# Fitting a minibinder to a DUF2634 protein

A site that mixes exposed hydrophobic side chains, acidic groups and open backbone poses a chemical problem: a binder must cover the oily parts without leaving the polar groups short of partners. The target here, a DUF2634 domain-containing protein from Bacillaceae, offers such a surface where a helix runs through a loop into a strand.

Target sequence: MYMKNLYINPATNDIELDMQNGFKMIEGSDELVQAVAVAFKTAKGSWFLNPKHGFDRTTVQVKQYDESLVTNALFETALQDERVENIQDITFDYNKEHRKLSVDFKFTEKETGDVLEGRV

Starting binder, 66 residues: SSVPNMIARRIDEATTLEEAVRAAKEILKKYEDDDDAKEYAFNAYALIARKFGISFEEAARLVQSN

This is the structural model for those sequences.
Amino acid sequence: MYMKNLYINPATNDIELDMQNGFKMIEGSDELVQAVAVAFKTAKGSWFLNPKHGFDRTTVQVKQYDESLVTNALFETALQDERVENIQDITFDYNKEHRKLSVDFKFTEKETGDVLEGRV
Amino acid sequence: SSVPNMIARRIDEATTLEEAVRAAKEILKKYEDDDDAKEYAFNAYALIARKFGISFEEAARLVQSN
């Protein structure tokens, strides 16, 4: 089943309008990749109605992070979407000076068996 | 054809938490010397947690215990 959602520009983290006065949309496998990417960008506990949703940022907001603990949190975040069957690969880099987490990810989509990939 | 796919299949086939934990232990032992063994374990913990409604930490504890 194809899902359709608002497109979020990865450079601005914001929705966009198109020339027809509508919201720019994203669908299919690209929408799922976006949903996972957005989950990584969402601070766990920031959603009142779903405080378990998102990535546990406390794993990187320390003097010296534990790579296994961060990876644990990334796996947990990615698998919150039931359309993700399993994680093929997750790697990350955290720039403490700019407080920027970069994540490269690959996962198997449950419905299709396809391997999808993205970057945050 | 990958280990993460195999883990997901075995956990999806499990009808009980005990069965899923046993399947995870078997796979993780078989591939314990693989460079990606930690990621296989994280897959197993997260998938068990999701399917059976328990925390990631509890799933990890169950899979790591005797």
């Amino acid at each position: 089943m194809y899902m359709k959602n608002l497109y979020i520009n990865p450079a601005t983290n914001d929705i966009e309008l198109d020339m027809q006065n509508g919201f720019k949309m994203i669908e299919g496998s690209d929408e799922l990749v976006q949903a996972v990417a957005v989950a990584f960008k969402t601070a766990k506990g920031s959603w009142f109605l779903n405080p378990k949703h998102g990535f546990d940022r406390t794993t990187v907001q320390v003097k010296q992070y534990d790579e296994s603990l961060v990876t644990n949190a990334l796996f947990e975040t990615a698998l919150q979407d039931e359309r993700v069957e399993n994680i093929q690969d997750i790697t990350f880099d955290y720039n403490k000076e700019h407080r920027k987490l970069s994540v490269d990810f690959k996962f198997t989509e449950k419905e299709t068996g396809d391997v999808l990939e993205g970057r945050v | 054809s990958s280990v993460p796919n195999m883990i997901a299949r075995r956990i999806d086939e499990a009808t009980t938490l005990e069965e899923a934990v046993r399947a995870a232990k078997e796979i993780l032992k078989k591939y314990e010397d693989d460079d990606d063994a930690k990621e296989y374990a994280f897959n197993a913990y997260a998938l068990i947690a999701r399917k059976f409604g328990i925390s990631f930490e509890e799933a990890a504890r169950l899979v790591q215990s005797n």

All structures and outcomes here are computational estimates, and none has been measured. Each trial makes substitutions in the current lead, the best design so far, which at first is the starting binder. Residues belong to the binder unless marked as the target's.

## Helix 3 and its neighbors

Problem 1. What does R50K do in helix 3?

Solution. It is predicted to destabilize the complex greatly. R50 hydrogen-bonds to the backbone of target L79, D81 and V84 and lies against target L79 and E82. With lysine, the binder has no reliable placement. Charge is conserved, so the likely loss is arginine's flat guanidinium group, whose spread of donors can span separate carbonyls.

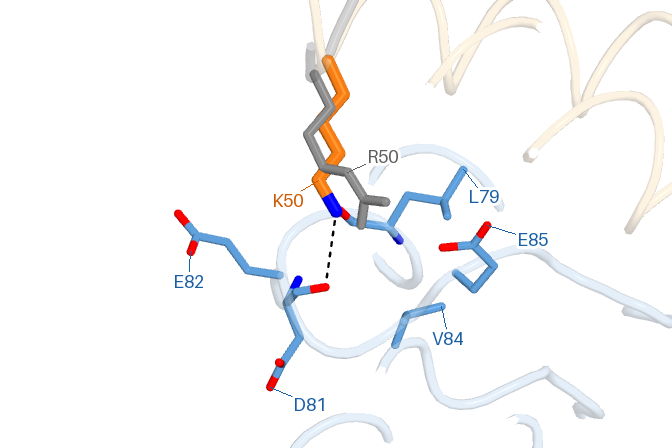
R50K beside target L79, D81 and V84, with the old side chain gray, the new one orange and target residues blue. Throughout, dashed lines are the polar contacts of just the one model drawn; some don't hold up in repeat predictions, and the text doesn't count them.

Problem 2. How does E39I/L47V, also in helix 3, fare?

Solution. The pair is predicted to destabilize the complex. E39 rests on target F75 near the like-charged target D89, and L47 meets target L79; the variant's docking is uncertain. Both new side chains are beta-branched, which may suit a helix less well, but their effects cannot be separated here.

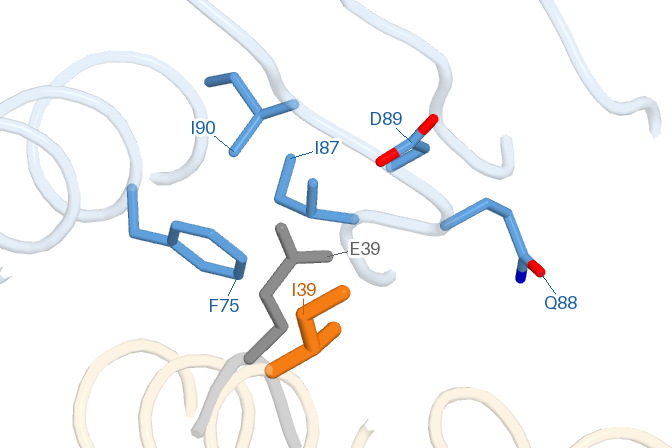
E39I near target F75 and D89.

Problem 3. What follows from A8R/L47M, spanning helices 1 and 3?

Solution. Strong destabilization is predicted. A8 sits against target E85 and N86, and L47 against target L79, whereas the variant finds no convincing position. Arginine may be too bulky despite its complementary charge, or methionine may fit less well than leucine.

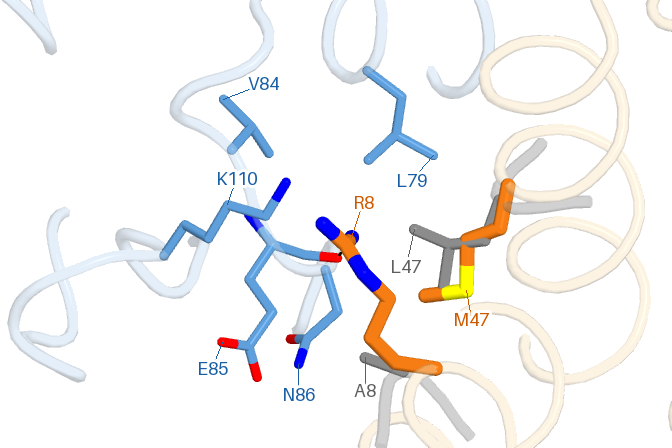
A8R/L47M with target L79, E85 and N86.

Problem 4. Does E39S change the complex's stability?

Solution. Predicted stability stays about the same, and the current lead is kept. Serine removes the negative charge near target D89 but only grazes target F75, I87 and Q88. Reduced repulsion may offset the lost packing.

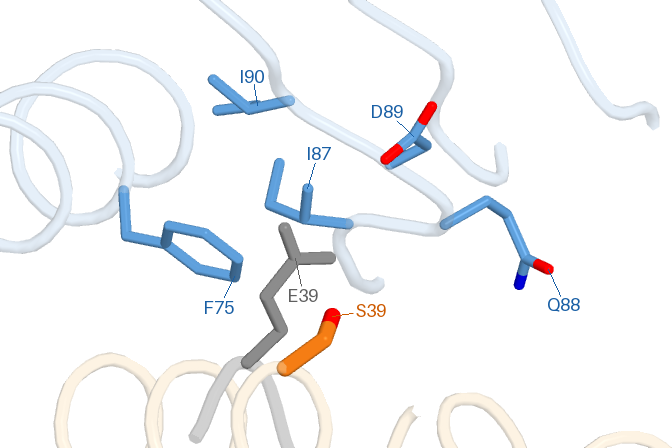
E39S beside target F75, I87, Q88 and D89.

Problem 5. What happens with the charge reversal R50E?

Solution. The complex is predicted to be severely destabilized, and no dependable binding mode emerges. A carboxylate cannot donate arginine's hydrogen bonds to the target backbone, and it probably also repels target D81 and E82.

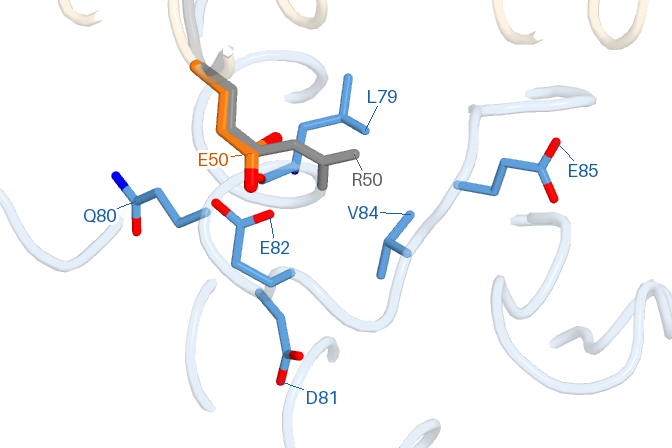
R50E laid onto the earlier design's pose, near target L79, D81, E82 and V84.

Problem 6. What is the effect of N43M, midway along the binding face of helix 3?

Solution. It is predicted to destabilize the complex sharply. N43 nestles against target F75 and I87 and hydrogen-bonds to the latter's backbone. The methionine variant cannot be placed with confidence. Although the neighbors are hydrophobic, this position seems to need a compact polar partner for the strand.

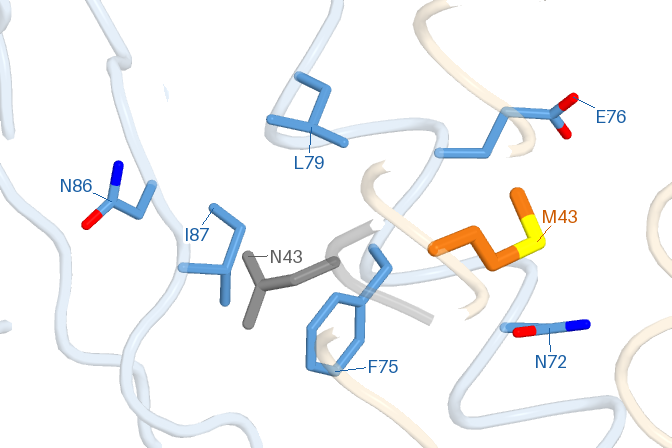
N43M among target F75, L79 and I87.

## Contacts along the target's strand and loop

Problem 7. How does S2N/E39D, in the N-terminal loop and helix 3, compare?

Solution. It is predicted to stabilize the complex and becomes the current lead. N2 hydrogen-bonds to target Q88, as S2 does. D39, like E39, lies on target F75 close to target D89. These unchanged contacts do not explain the gain, and neither substitution can take sole credit.

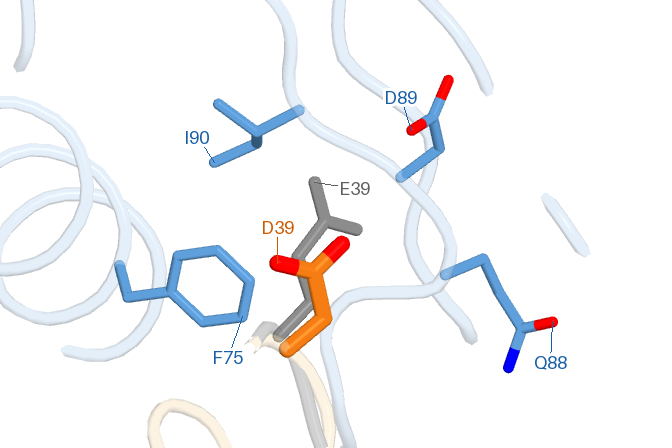
E39D with target F75, Q88 and D89.

Problem 8. What does D39E/R50Q do?

Solution. A large destabilization is predicted. In the current lead, D39 meets target F75 and R50 holds the backbone around the target loop; the variant's contacts are uncertain. Glutamate at 39 already docks in the starting binder, so suspicion falls on glutamine, which is shorter than arginine and uncharged.

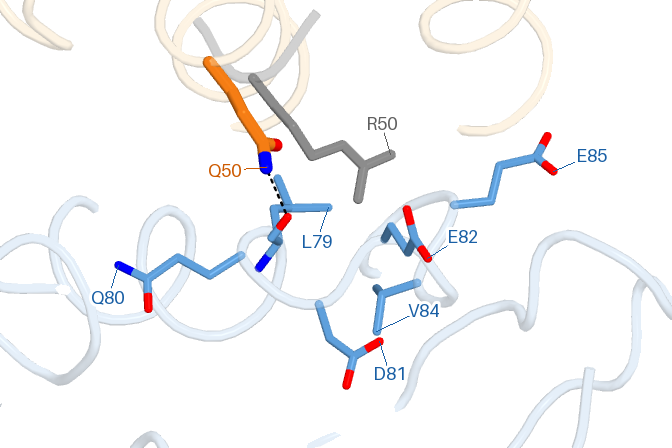
R50Q near target L79, D81 and V84.

Problem 9. And A8E/R50I?

Solution. This pair is predicted to destabilize the complex heavily, leaving no trustworthy arrangement. Glutamate puts an acid where A8 touches target E85, while isoleucine's side chain cannot make the hydrogen bonds of R50. Either could account for the loss.

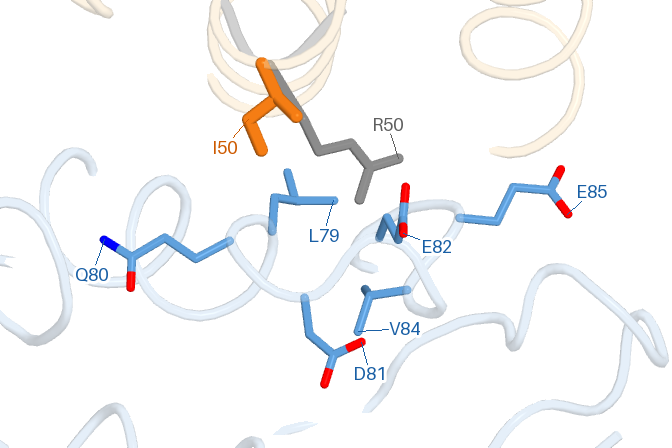
R50I overlaid on the earlier design's pose, with target L79, D81 and V84.

Problem 10. How does the complex respond to F42Q/R50Y in helix 3?

Solution. It is greatly destabilized in the prediction. F42 lies along the target helix at S68, T71, N72 and F75, and R50 binds around the loop, but the variant has no well-defined position. Tyrosine's hydroxyl seems a poor replacement for guanidinium. The share owed to F42Q is unknown.

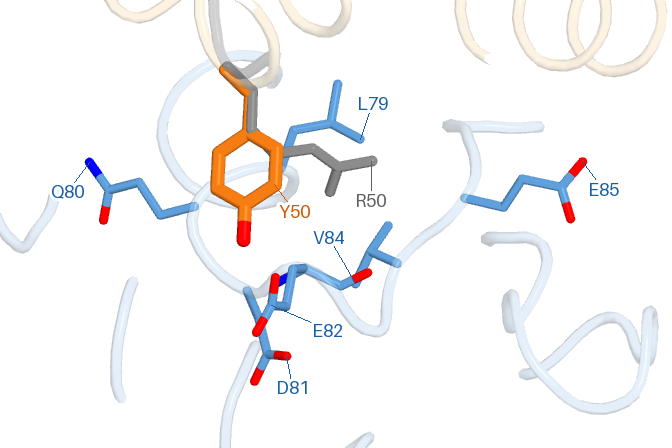
R50Y set onto the earlier design's pose, beside target L79, D81 and V84.

Problem 11. What comes of N5Q/D39I, in helices 1 and 3?

Solution. These substitutions are predicted to stabilize the complex, and both join N2 in the current lead. N5 hydrogen-bonds to target N86, Q88 and T108, whereas Q5 only brushes target E85, N86 and T108. I39 lightly touches target F75, I87, Q88 and D89, and N43 loses its contact with target F75.

Thinner contacts do not explain a gain. Removing the charge near target D89 may help, though the neutral E39S result suggests that this alone is insufficient. Tolerance of I39 here also casts suspicion on L47V in trial 2, although the backgrounds differ.

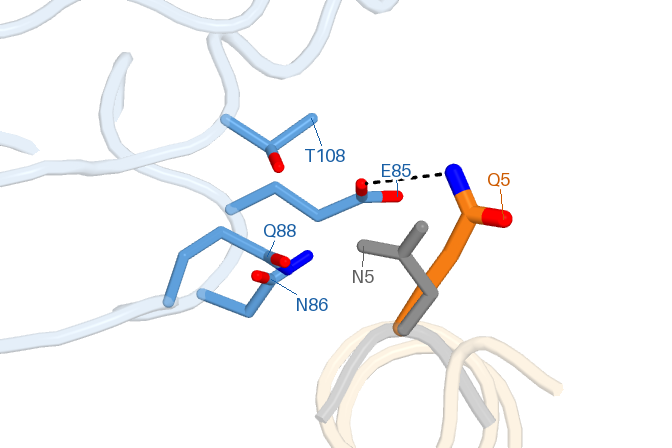
N5Q beside target E85, N86, Q88 and T108.

## The target's helix and the adjoining strand

Problem 12. What does L47W/F56T do across helices 3 and 4?

Solution. The prediction is a major destabilization. L47 covers target L79 and F56 leans on target N72 and E76; after substitution, no credible docking remains. Tryptophan may crowd the interface, while threonine may be too small to cover the target helix.

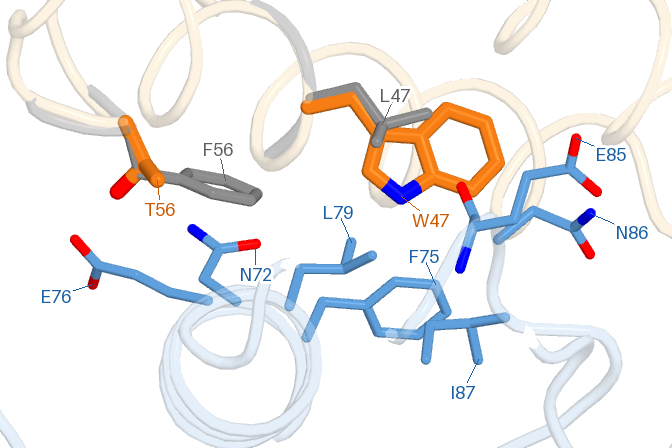
L47W/F56T laid onto the earlier design's pose, with target N72, E76 and L79.

Problem 13. How does N43E fare?

Solution. Glutamate is predicted to destabilize the complex strongly. N43 touches target I87 and bonds to its backbone, while the variant's placement is unresolved. Glutamate is longer, lacks the amide donor and is costly to bury. Together with N43M, this suggests that asparagine's particular reach and hydrogen bonding matter.

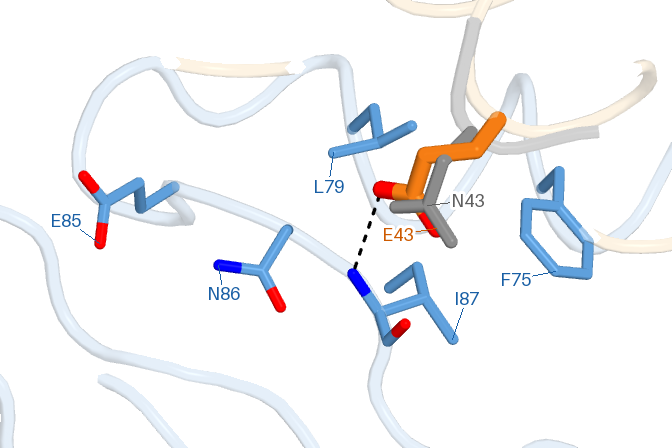
N43E near target F75, N86 and I87.

Problem 14. What follows from R9E in helix 1?

Solution. Predicted stability is essentially unchanged, so the current lead keeps R9. Its salt bridge with target E85 disappears in the variant, where E9 has no lasting target contact. The bridge from D12 to target K110 goes too. Meanwhile Q5 settles against target E85 and hydrogen-bonds to target N86. These contacts may compensate, or the salt bridges may contribute little.

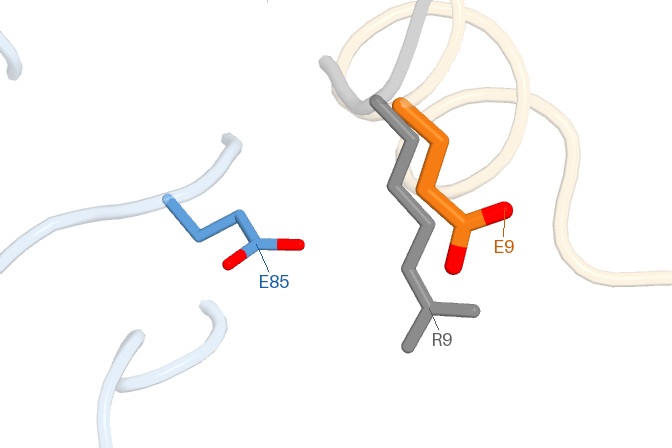
R9E with target E85.

Problem 15. What is the result of Q5K/L47V?

Solution. The pair is predicted to destabilize the complex by a wide margin. K5 skims much the same surface as Q5, plus target G113, and V47 still meets target L79. Elsewhere, N2 loses its hydrogen bond to target Q88, and E57 comes near the like-charged target E76. These modest shifts hardly explain so large a loss, but valine at 47 again accompanies a setback.

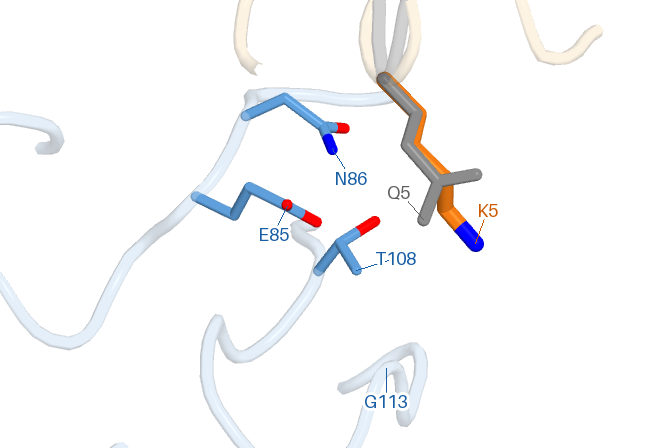
Q5K near target E85, N86, T108 and G113.

Problem 16. How does L47H/F56D affect the complex?

Solution. Severe destabilization is predicted, and the binder adopts a different pose. Instead of meeting target L79, position 47 meets target F48, while position 56 moves from target N72 and E76 to target L6. Polar replacements probably spoil the original hydrophobic face, and aspartate could repel target E76.

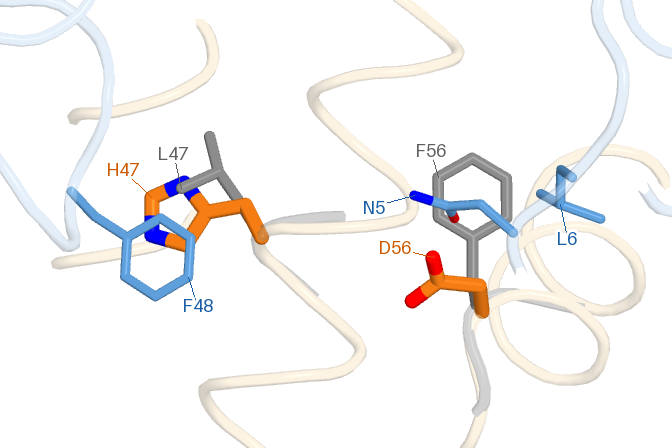
L47H/F56D with target N5, L6 and F48, the old binder laid onto the new pose.

Problem 17. What does F42N do?

Solution. It is predicted to stabilize the complex and enters the current lead. Before the substitution, F42 contacts target T71 and F75; N42 keeps only target F75. The contacts do not reveal why this helps, though a small amide may fit more comfortably there. The ring is evidently dispensable, which points toward R50Y as the main trouble in trial 10.

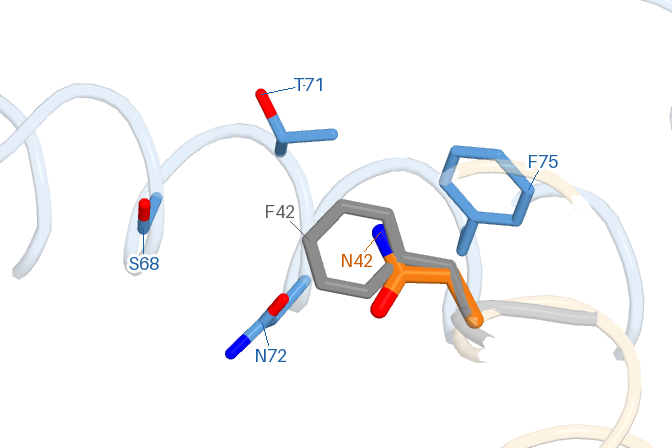
F42N beside target S68, T71, N72 and F75.

## The whole interface

The best design carries S2N/N5Q/E39I/F42N, which together are predicted to stabilize the complex greatly relative to the start.

Final sequence: SNVPQMIARRIDEATTLEEAVRAAKEILKKYEDDDDAKIYANNAYALIARKFGISFEEAARLVQSN

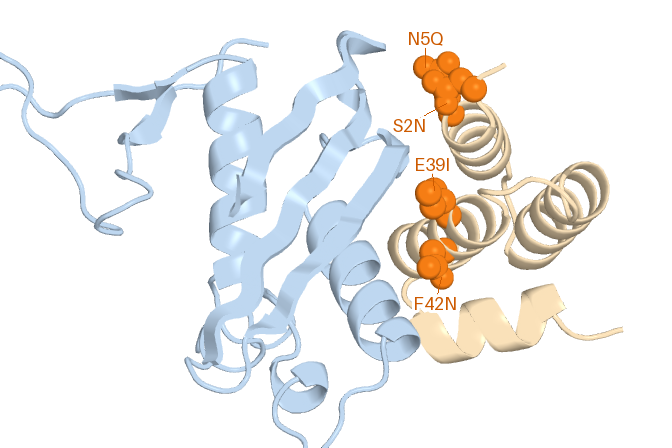
The final complex, with the target pale blue, the binder pale orange and side chains that differ from the start as orange spheres.

Above all, the predictions favor side chains that satisfy the target's backbone: arginine at 50 for target L79, D81 and V84, and asparagine at 43 for target I87. Every replacement tried at either position comes with a large predicted loss, even lysine for arginine.

Around these anchors, they favor hydrophobic cover, with A46 and L47 on target L79, F56 along the target helix and a small A8 beside target E85. This evidence is softer, since A46 is never varied and the others change only in pairs.

There is more freedom elsewhere. The favored combination has amides at 2, 5 and 42 and isoleucine at 39, while position 9 tolerates either charge. The predictions argue against losing the backbone hydrogen bonds and, more tentatively, against a large charged residue at 8, replacing leucine at 47, or a small polar residue at 56.